Side-chain replacements in a nanobody against a Thermithiobacillus DUF167 domain-containing protein

Target, a DUF167 domain-containing protein from Thermithiobacillus: MSQAAPAPYRWVAGDLILSVHVQPGAKRTQVAGLHAGAVKIRLQARPVEGAANAALIAFLAEQFGLPRKAVQILQGESSREKRLRLRTPAPERVAAVLQSWVLQA

Starting nanobody, numbered sequentially along the chain: EVQLQESGGGLVQAGGSLRLSCAASGSTISRYSVGWYRQAPGKQREVVAVILGDGTPFYVDSVKGRFTISRDNAKNTVYLQMNSLKPEDTAVYYCNVASLRRLRVLEWGKGTLVTVSS

Predicted structure:
């Protein structure tokens, strides 16, 4: 019954909707906990919109075992705050990825 | 605040079985992620299995088909059934409880030793 802030992810009809906060310009891509309720991701990408978005899509596709076209930015293409749709990731893979991110946080 | 107690470790011959328990008190863990991890001497702690609040499990490849993670929410407990044990499974096994909403570990157990003799 506890009142709680929204999770940084939710399932919608077999798809995973993920909220992220992106920090480009990192030496390596890694998850760094939460930023204002979104998964904070430091990206190895130059801090220009196209490069950062491409790197984010590639990272999430690799983490969740999806082709890149199954990862779509729904909101925030020009913002560090983004919402993405990951189409039909395997639930077991999602469990593994989220737990790995918990440990990195 | 949640407190965790592992039990069920011990000495067992290769090919044998053990069932580990991670019993929670102080708070209900039914909606949280629970993971089993192990650490052999001189090595980094590694994930073994995870079960989400909705019952979705994950296993590292080296234990697939041999280990089963399950949860009994009525007893506020998560189990790791370990079958076909190998000497390589020798380690201290830890459970943890994590909030995926907050993306952090809430608590770790103190560990239970599993020794698999050849």
């Amino acid at each position: 019954m506890s009142q709680a802030a929204p999770a940084p992810y939710r399932w919608v009809a077999g798809d995973l909707i993920l909220s992220v906060h992106v920090q480009p310009g990192a030496k390596r891509t890694q998850v760094a906990g939460l930023h204002a309720g979104a998964v904070k991701i430091r990206l190895q990408a130059r801090p220009v919109e196209g490069a950062a978005n491409a790197a984010l899509i590639a990272f999430l596709a690799e983490q969740f075992g999806l082709p890149r076209k199954a990862v779509q930015i729904l909101q925030g293409e020009s913002s560090r705050e983004k919402r993405l749709r990951l189409r039909t990731p395997a639930p077991e893979r999602v469990a593994a990825v989220l737990q790995s991110w918990v440990l990195q946080a | 605040e949640v407190q965790l107690q592992e039990s069920g470790g011990g000495l067992v011959q290769a090919g044998g079985s053990l069932r580990l328990s991670c019993a929670a008190s102080g708070s209900t863990i039914s909606r949280y992620s629970v993971g089993w991890y192990r650490q052999a001497p001189g090595k980094q702690r590694e994930v073994v299995a995870v079960i989400l609040g909705d019952g979705t499990p994950f296993y590292v490849d080296s234990v697939k088909g041999r280990f089963t993670i399950s949860r009994d929410n009525a007893k506020n407990t998560v189990y790791l059934q370990m079958n076909s044990l190998k000497p390589e499974d020798t380690a201290v096994y830890y459970c943890n409880v994590a909030s995926l909403r907050r993306l952090r570990v809430l608590e770790w157990g103190k560990g239970t030793l599993v020794t698999v003799s050849s």

Every structure and every effect described here rests on a computer prediction of the interface, not on a measurement.

Step 1. In silico, the T56V variant's affinity declined relative to the starting design, which served as the first template. T56, in the binder's CDR2, rested against target P91, and valine did the same. The two side chains are nearly the same shape, with a methyl in place of a hydroxyl, so the position may prefer some polarity, although the contacts did not show why. Threonine was kept.

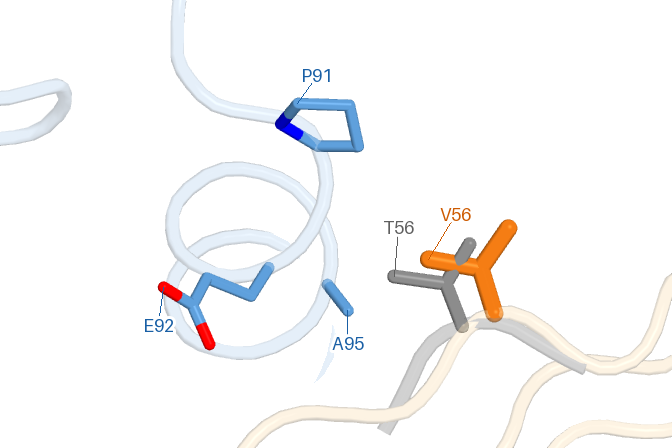
T56V beside target P91, E92 and A95, with the old side chain in gray, the new one in orange and target residues in blue. Dashes in these pictures mark polar contacts in a single prediction; a bond that most other predictions lack is treated as absent in the text.

Step 2. The complex with the binder bearing N96S was predicted to be looser than with the template. N96, in CDR3, formed a hydrogen bond to Q99 on a target helix, whereas serine made no lasting contact with the target. Serine can also form hydrogen bonds, but it was probably too short to reach this partner. The replacement was dropped.

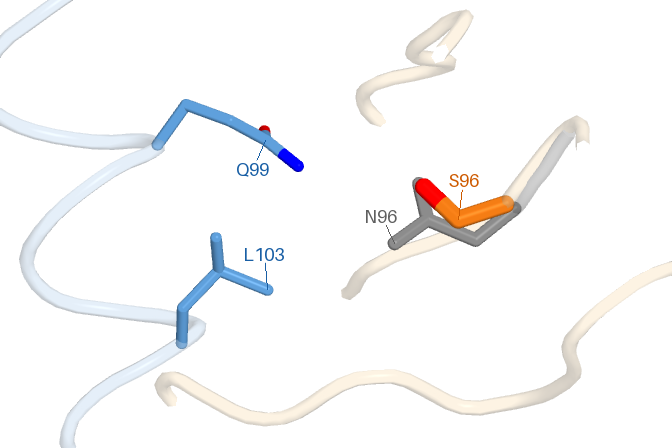
N96S with target Q99 and L103.

Step 3. The S33Y variant was predicted to engage the target far less strongly than the template did. S33, in CDR1, was another hydrogen-bond partner of target Q99. Tyrosine instead lay against Q99 and bonded to the target backbone at A95 and Q99, while binder L103 lost contact with target V39. The large ring may have disturbed the seating of the helix despite its new bonds, and serine stayed.

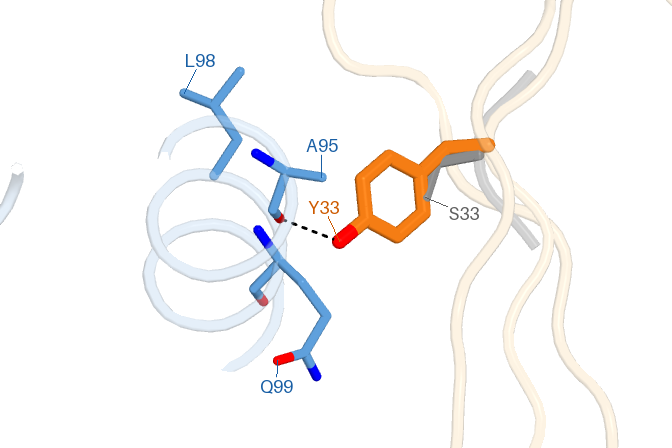
S33Y with target A95, L98 and Q99.

Step 4. The F58L variant showed reduced predicted binding. F58, in CDR2, sat against target A96, and leucine touched E92 and A95 as well. Elsewhere, however, binder T56, L100 and L103 lost their respective contacts with target P91, Y9 and G33. The flat phenyl ring perhaps positioned the helix in a way that suited the wider interface. The template was unchanged.

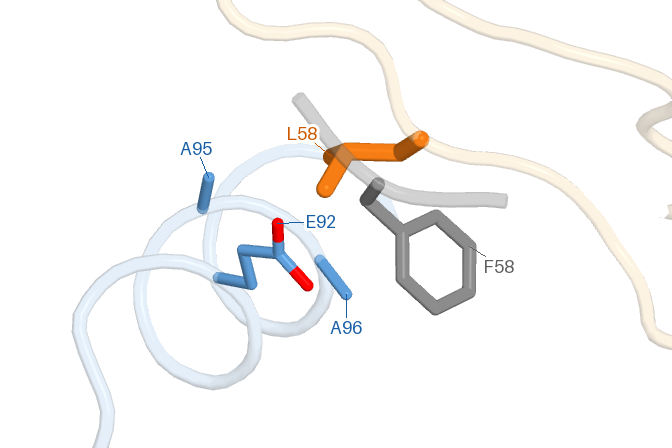
F58L with target E92, A95 and A96.

Step 5. When R101L was put into the binder, computed affinity fell. Both arginine and leucine at this CDR3 position leaned on A7, in a loop near the target's N-terminus, so the contacts left the loss unexplained. A long side chain with a polar tip may suit the exposed backbone of a loop better than a purely hydrophobic one. Arginine was retained.

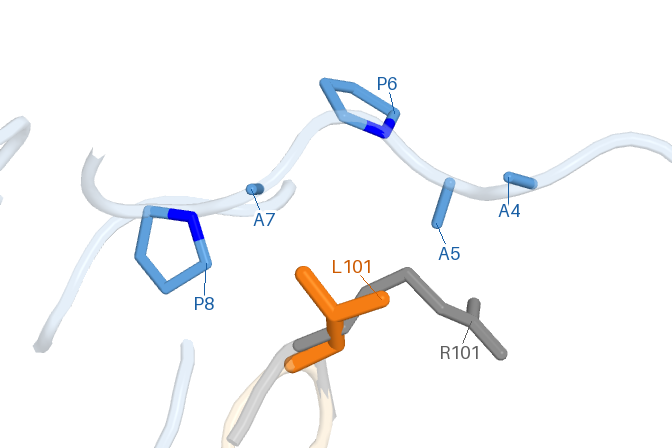
R101L alongside target residues A4 to P8.

Step 6. The N96D variant's affinity declined in silico relative to the template. Aspartate is about the size of asparagine, yet it only grazed target Q99, and the hydrogen bond disappeared. It lacks the amide's donor group and brings a charge that is costly to bury. Together with N96S, this suggested that the position needed both the reach and the neutral amide of asparagine, which remained in place.

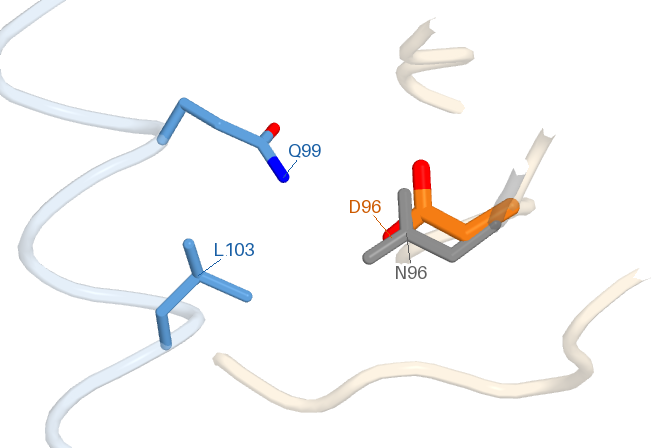
N96D with target Q99 and L103.

Step 7. The complex with the binder bearing P57Q was predicted to be tighter than with the template. Proline and glutamine at this CDR2 position each made only marginal contact with target E92, so no new interaction accounted for the gain. Proline restricts the backbone, and removing it may have let the neighboring T56 and F58 settle more comfortably. The P57Q variant became the template.

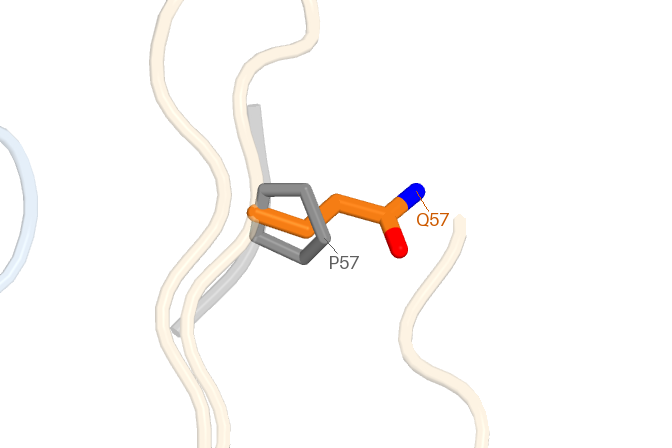
P57Q, with no target residue near enough to be drawn.

Step 8. The L52T variant engaged the target more strongly than the template did, according to the prediction. L52, in CDR2, pressed on target A95, which the smaller threonine only brushed. Binder T56 gained contact with target E92, while binder K64 lost its salt bridge to E92 and binder L103 lost contact with target G33. These mixed changes offered no clear explanation, though less bulk may have eased the fit of CDR2 against the helix. L52T joined P57Q in the template.

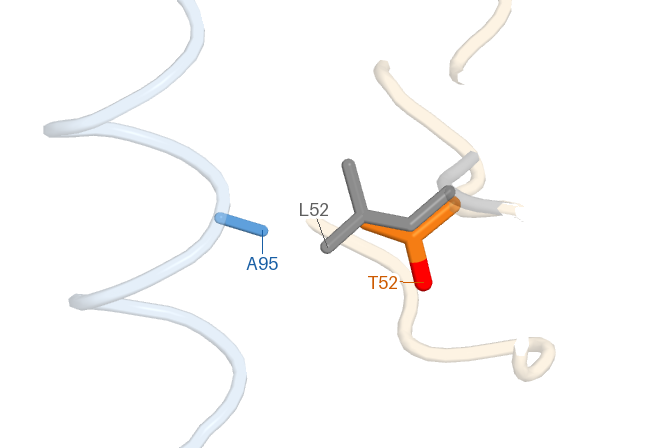
L52T with target A95.

Step 9. The L103T variant showed greatly reduced predicted binding. In the template, L103 of the binder's CDR3 nestled against L34 and V39 on the target's strands. The variant could not be placed reliably on the target, so its contacts were unknown. A shorter, more polar side chain would plausibly cover this hydrophobic patch poorly, and leucine was kept.

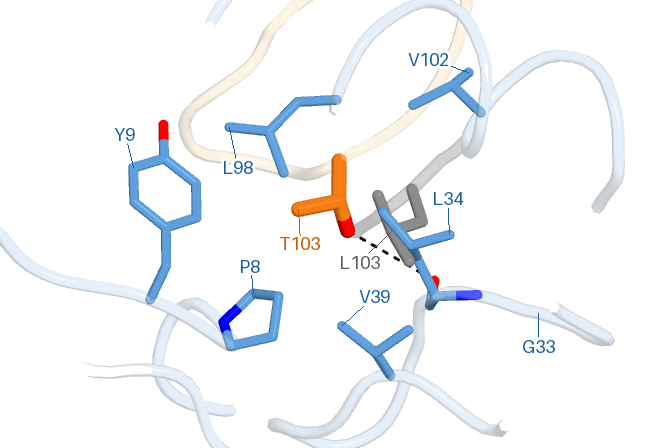
Binder L103T with target residues including G33, L34, V39 and V102.

Step 10. When R102T and V105L were put into the binder together, computed affinity held about level. Binder position 102 skimmed target L34 with either side chain. V105 had rested on target V102, whereas leucine only grazed target V102 and L103. Meanwhile, binder F58 gained contact with target E92, and binder L103 with target W101. Gains and losses may have offset each other, but the two CDR3 replacements could not be judged separately. Neither was carried forward.

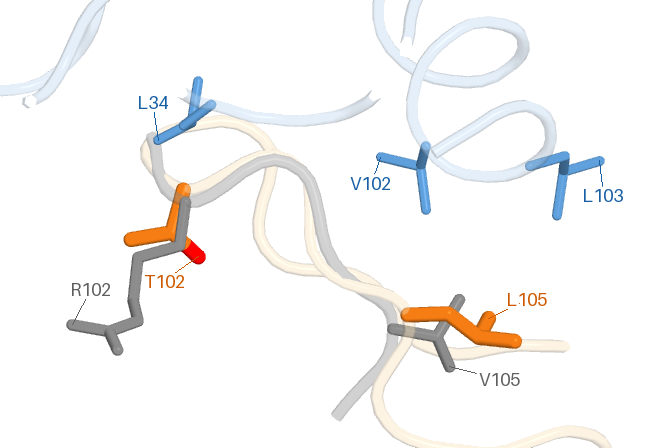
R102T and V105L with target L34, V102 and L103.

Step 11. In silico, the affinity of the variant combining F58L and L103P declined steeply relative to the template. Binder F58 had contacted target A96, and binder L103 target L34 and V39, but the variant had no dependable bound arrangement. Proline shortens the hydrophobic reach and constrains the backbone, which could have distorted CDR3. F58L had already been unfavorable alone, however, so the loss could not be assigned to proline alone. Both were discarded.

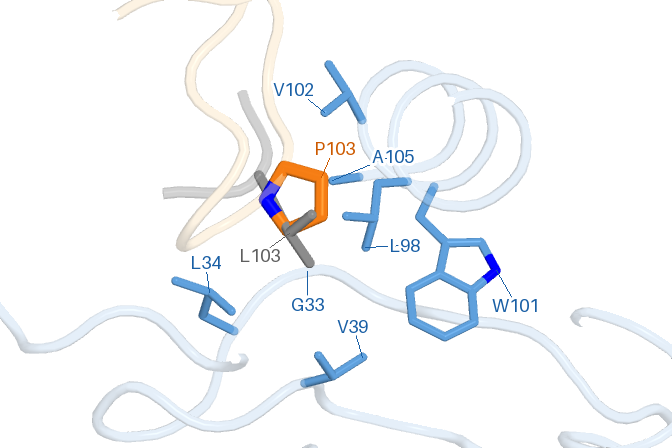
Binder L103P, with the variant laid onto the template's pose, near target residues including L34, V39 and W101.

Step 12. The complex with the binder bearing V50S was predicted to be much looser than with the template. V50, in CDR2, lay against target Q99. Serine made no persistent target contact, and the hydrogen bond from binder N96 to Q99 vanished too. Valine's nonpolar bulk probably helped hold the glutamine where its polar partners could reach it, so it may have supported a bond in which it took no direct part. Valine stayed.

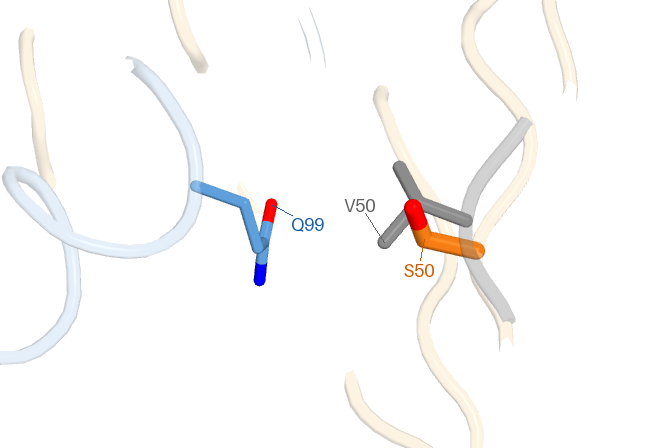
V50S with target Q99.

Step 13. The R104F variant was predicted to engage the target about as strongly as the template did. Arginine and phenylalanine at this CDR3 position both scarcely reached target V102, and binder L100 lost its contact with target Y9 at no evident cost. That a charge could be exchanged for an aromatic ring with so little effect suggested a peripheral position. The replacement was not adopted.

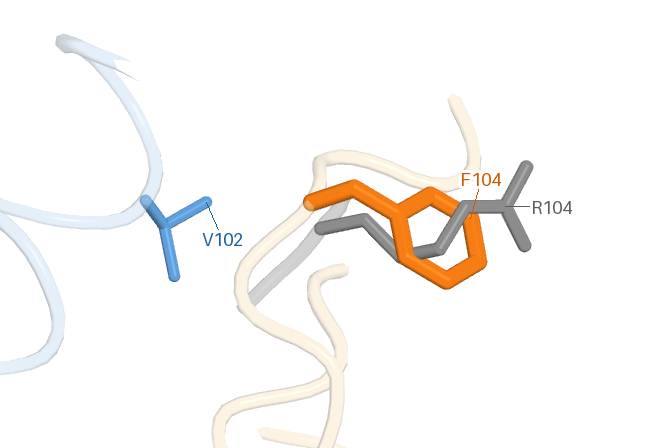
R104F with target V102.

Step 14. The variant carrying A98D and R101Y showed sharply reduced predicted binding. In the template, binder A98 sat against target V102, while R101 leaned on target A7 and hydrogen-bonded to the backbone of A5. The variant's placement was too uncertain to read contacts from. Aspartate may have put a charge against a hydrophobic surface, and tyrosine may have forfeited the backbone bond, but neither was tested alone. The template stood.

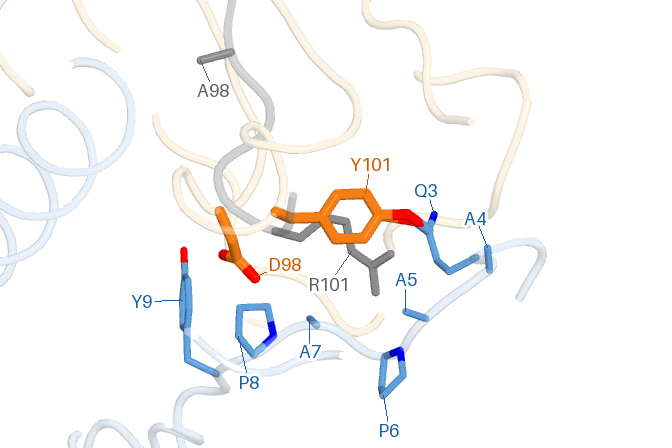
A98D and R101Y with target residues Q3 to Y9.

Step 15. When V105E was put into the binder, computed affinity fell a long way. Binder V105 had made hydrophobic contact with target V102, and no trustworthy model of the complex emerged with glutamate. Leucine had been tolerated here alongside R102T, so the likelier problem was a charged group beside a nonpolar stretch of the target helix, more than added length. Valine was retained.

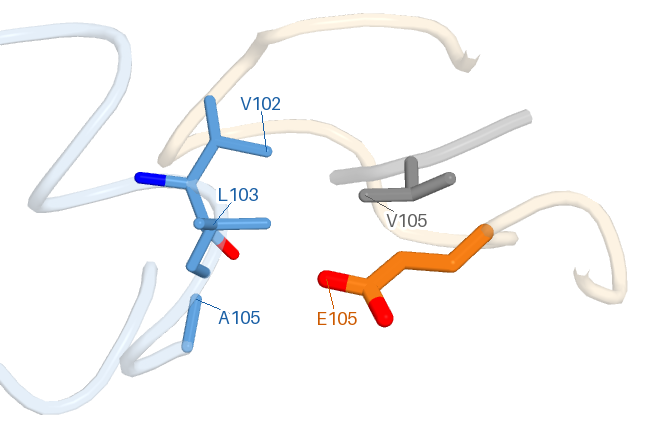
V105E, with the variant laid onto the template's pose, near target V102, L103 and A105.

Step 16. The affinity of the variant with T52S and F58Y declined in silico relative to the template. T52 had brushed target A95, and F58 had rested on target A96. In the variant the binder sat differently, with S52 against target L103 and Y58 against target V102, farther along the helix. Losing a methyl and adding a hydroxyl are small changes, but together they appeared to upset the original seating of CDR2. Their separate roles were unresolved, and neither was kept.

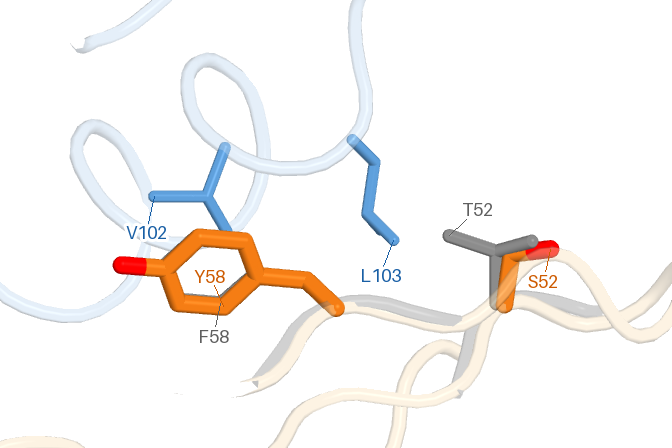
T52S and F58Y, with the old binder laid onto the new pose, near target V102 and L103.

Step 17. The complex with the binder bearing A98M was predicted to be far looser than with the template. Methionine preserved alanine's contact with target V102 and also reached target Q99. However, binder S33 and N96 both lost their hydrogen bonds to Q99, and binder L100 came away from target Y9. The longer side chain probably crowded the glutamine out of position. A need for a small residue here would also fit the earlier variant containing A98D. Alanine stayed.

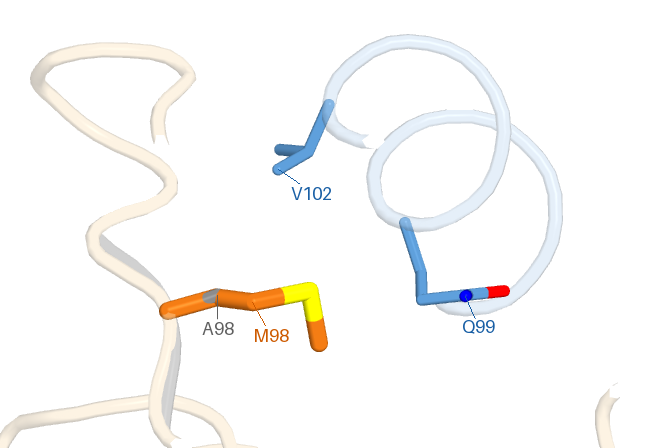
A98M with target Q99 and V102.

Step 18. The variant carrying L100F and R104L showed improved predicted binding. Binder L100 had contacted target Y9 and L98, and phenylalanine kept both while extending to Q99 and V102. Binder L103 also regained contact with target G33. Position 104 only skimmed target V102 before and after. The broader packing of the ring made L100F the more plausible contributor, but no variant isolated either replacement. Both were carried forward.

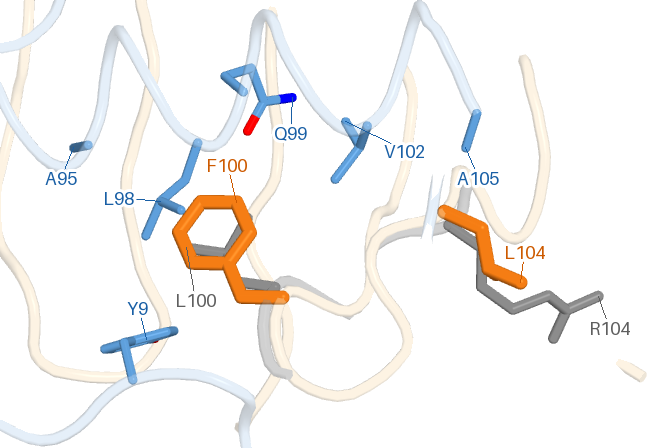
L100F and R104L with target residues including Y9, L98, Q99 and V102.

The best design overall carried L52T, P57Q, L100F and R104L. It was predicted to bind far better than the starting nanobody, and its interface was modelled with confidence.

Final design: EVQLQESGGGLVQAGGSLRLSCAASGSTISRYSVGWYRQAPGKQREVVAVITGDGTQFYVDSVKGRFTISRDNAKNTVYLQMNSLKPEDTAVYYCNVASFRRLLVLEWGKGTLVTVSS

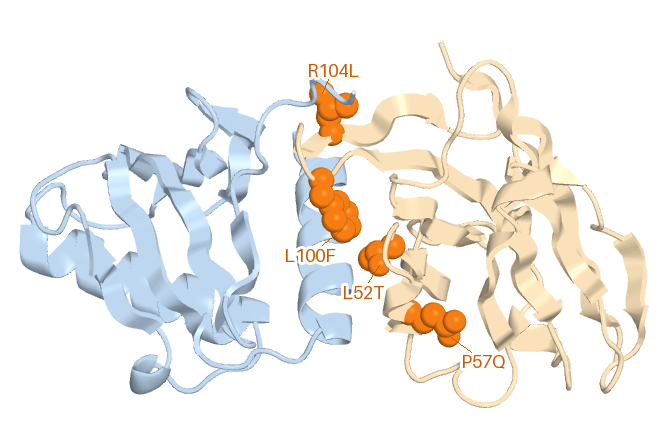
The whole final complex, with the target in pale blue, the binder in pale orange and the side chains that differ from the start as orange spheres.

The predictions favored a binder that surrounded target Q99 without crowding it. Binder S33, Y37 and N96 supplied hydrogen bonds, V50 gave nonpolar support, and a small A98 left room. Around this polar center they favored hydrophobic side chains: binder A98 and V105 against target V102, Y37 and W108 against target L103, and the binder's own L103 against target G33, L34 and V39. Y37 and W108 were never varied, so their roles rested on contacts alone. Phenylalanine at binder position 100, introduced together with leucine at the tolerant position 104, spanned target Y9 and the helix, while arginine at 101 suited the loop at target A5 and A7.

In CDR2, facing target P91 to A96, the predictions favored threonine at 52 and 56, glutamine over proline at 57, and phenylalanine at 58. They disfavored bulk at binder positions 33 and 98, serine at 50, loss of the amide at 96, a shorter polar residue at 103, and negative charge beside target Q99 or V102. Extra contacts at one position did not raise predicted affinity when they came at the expense of the hydrogen bonds to Q99.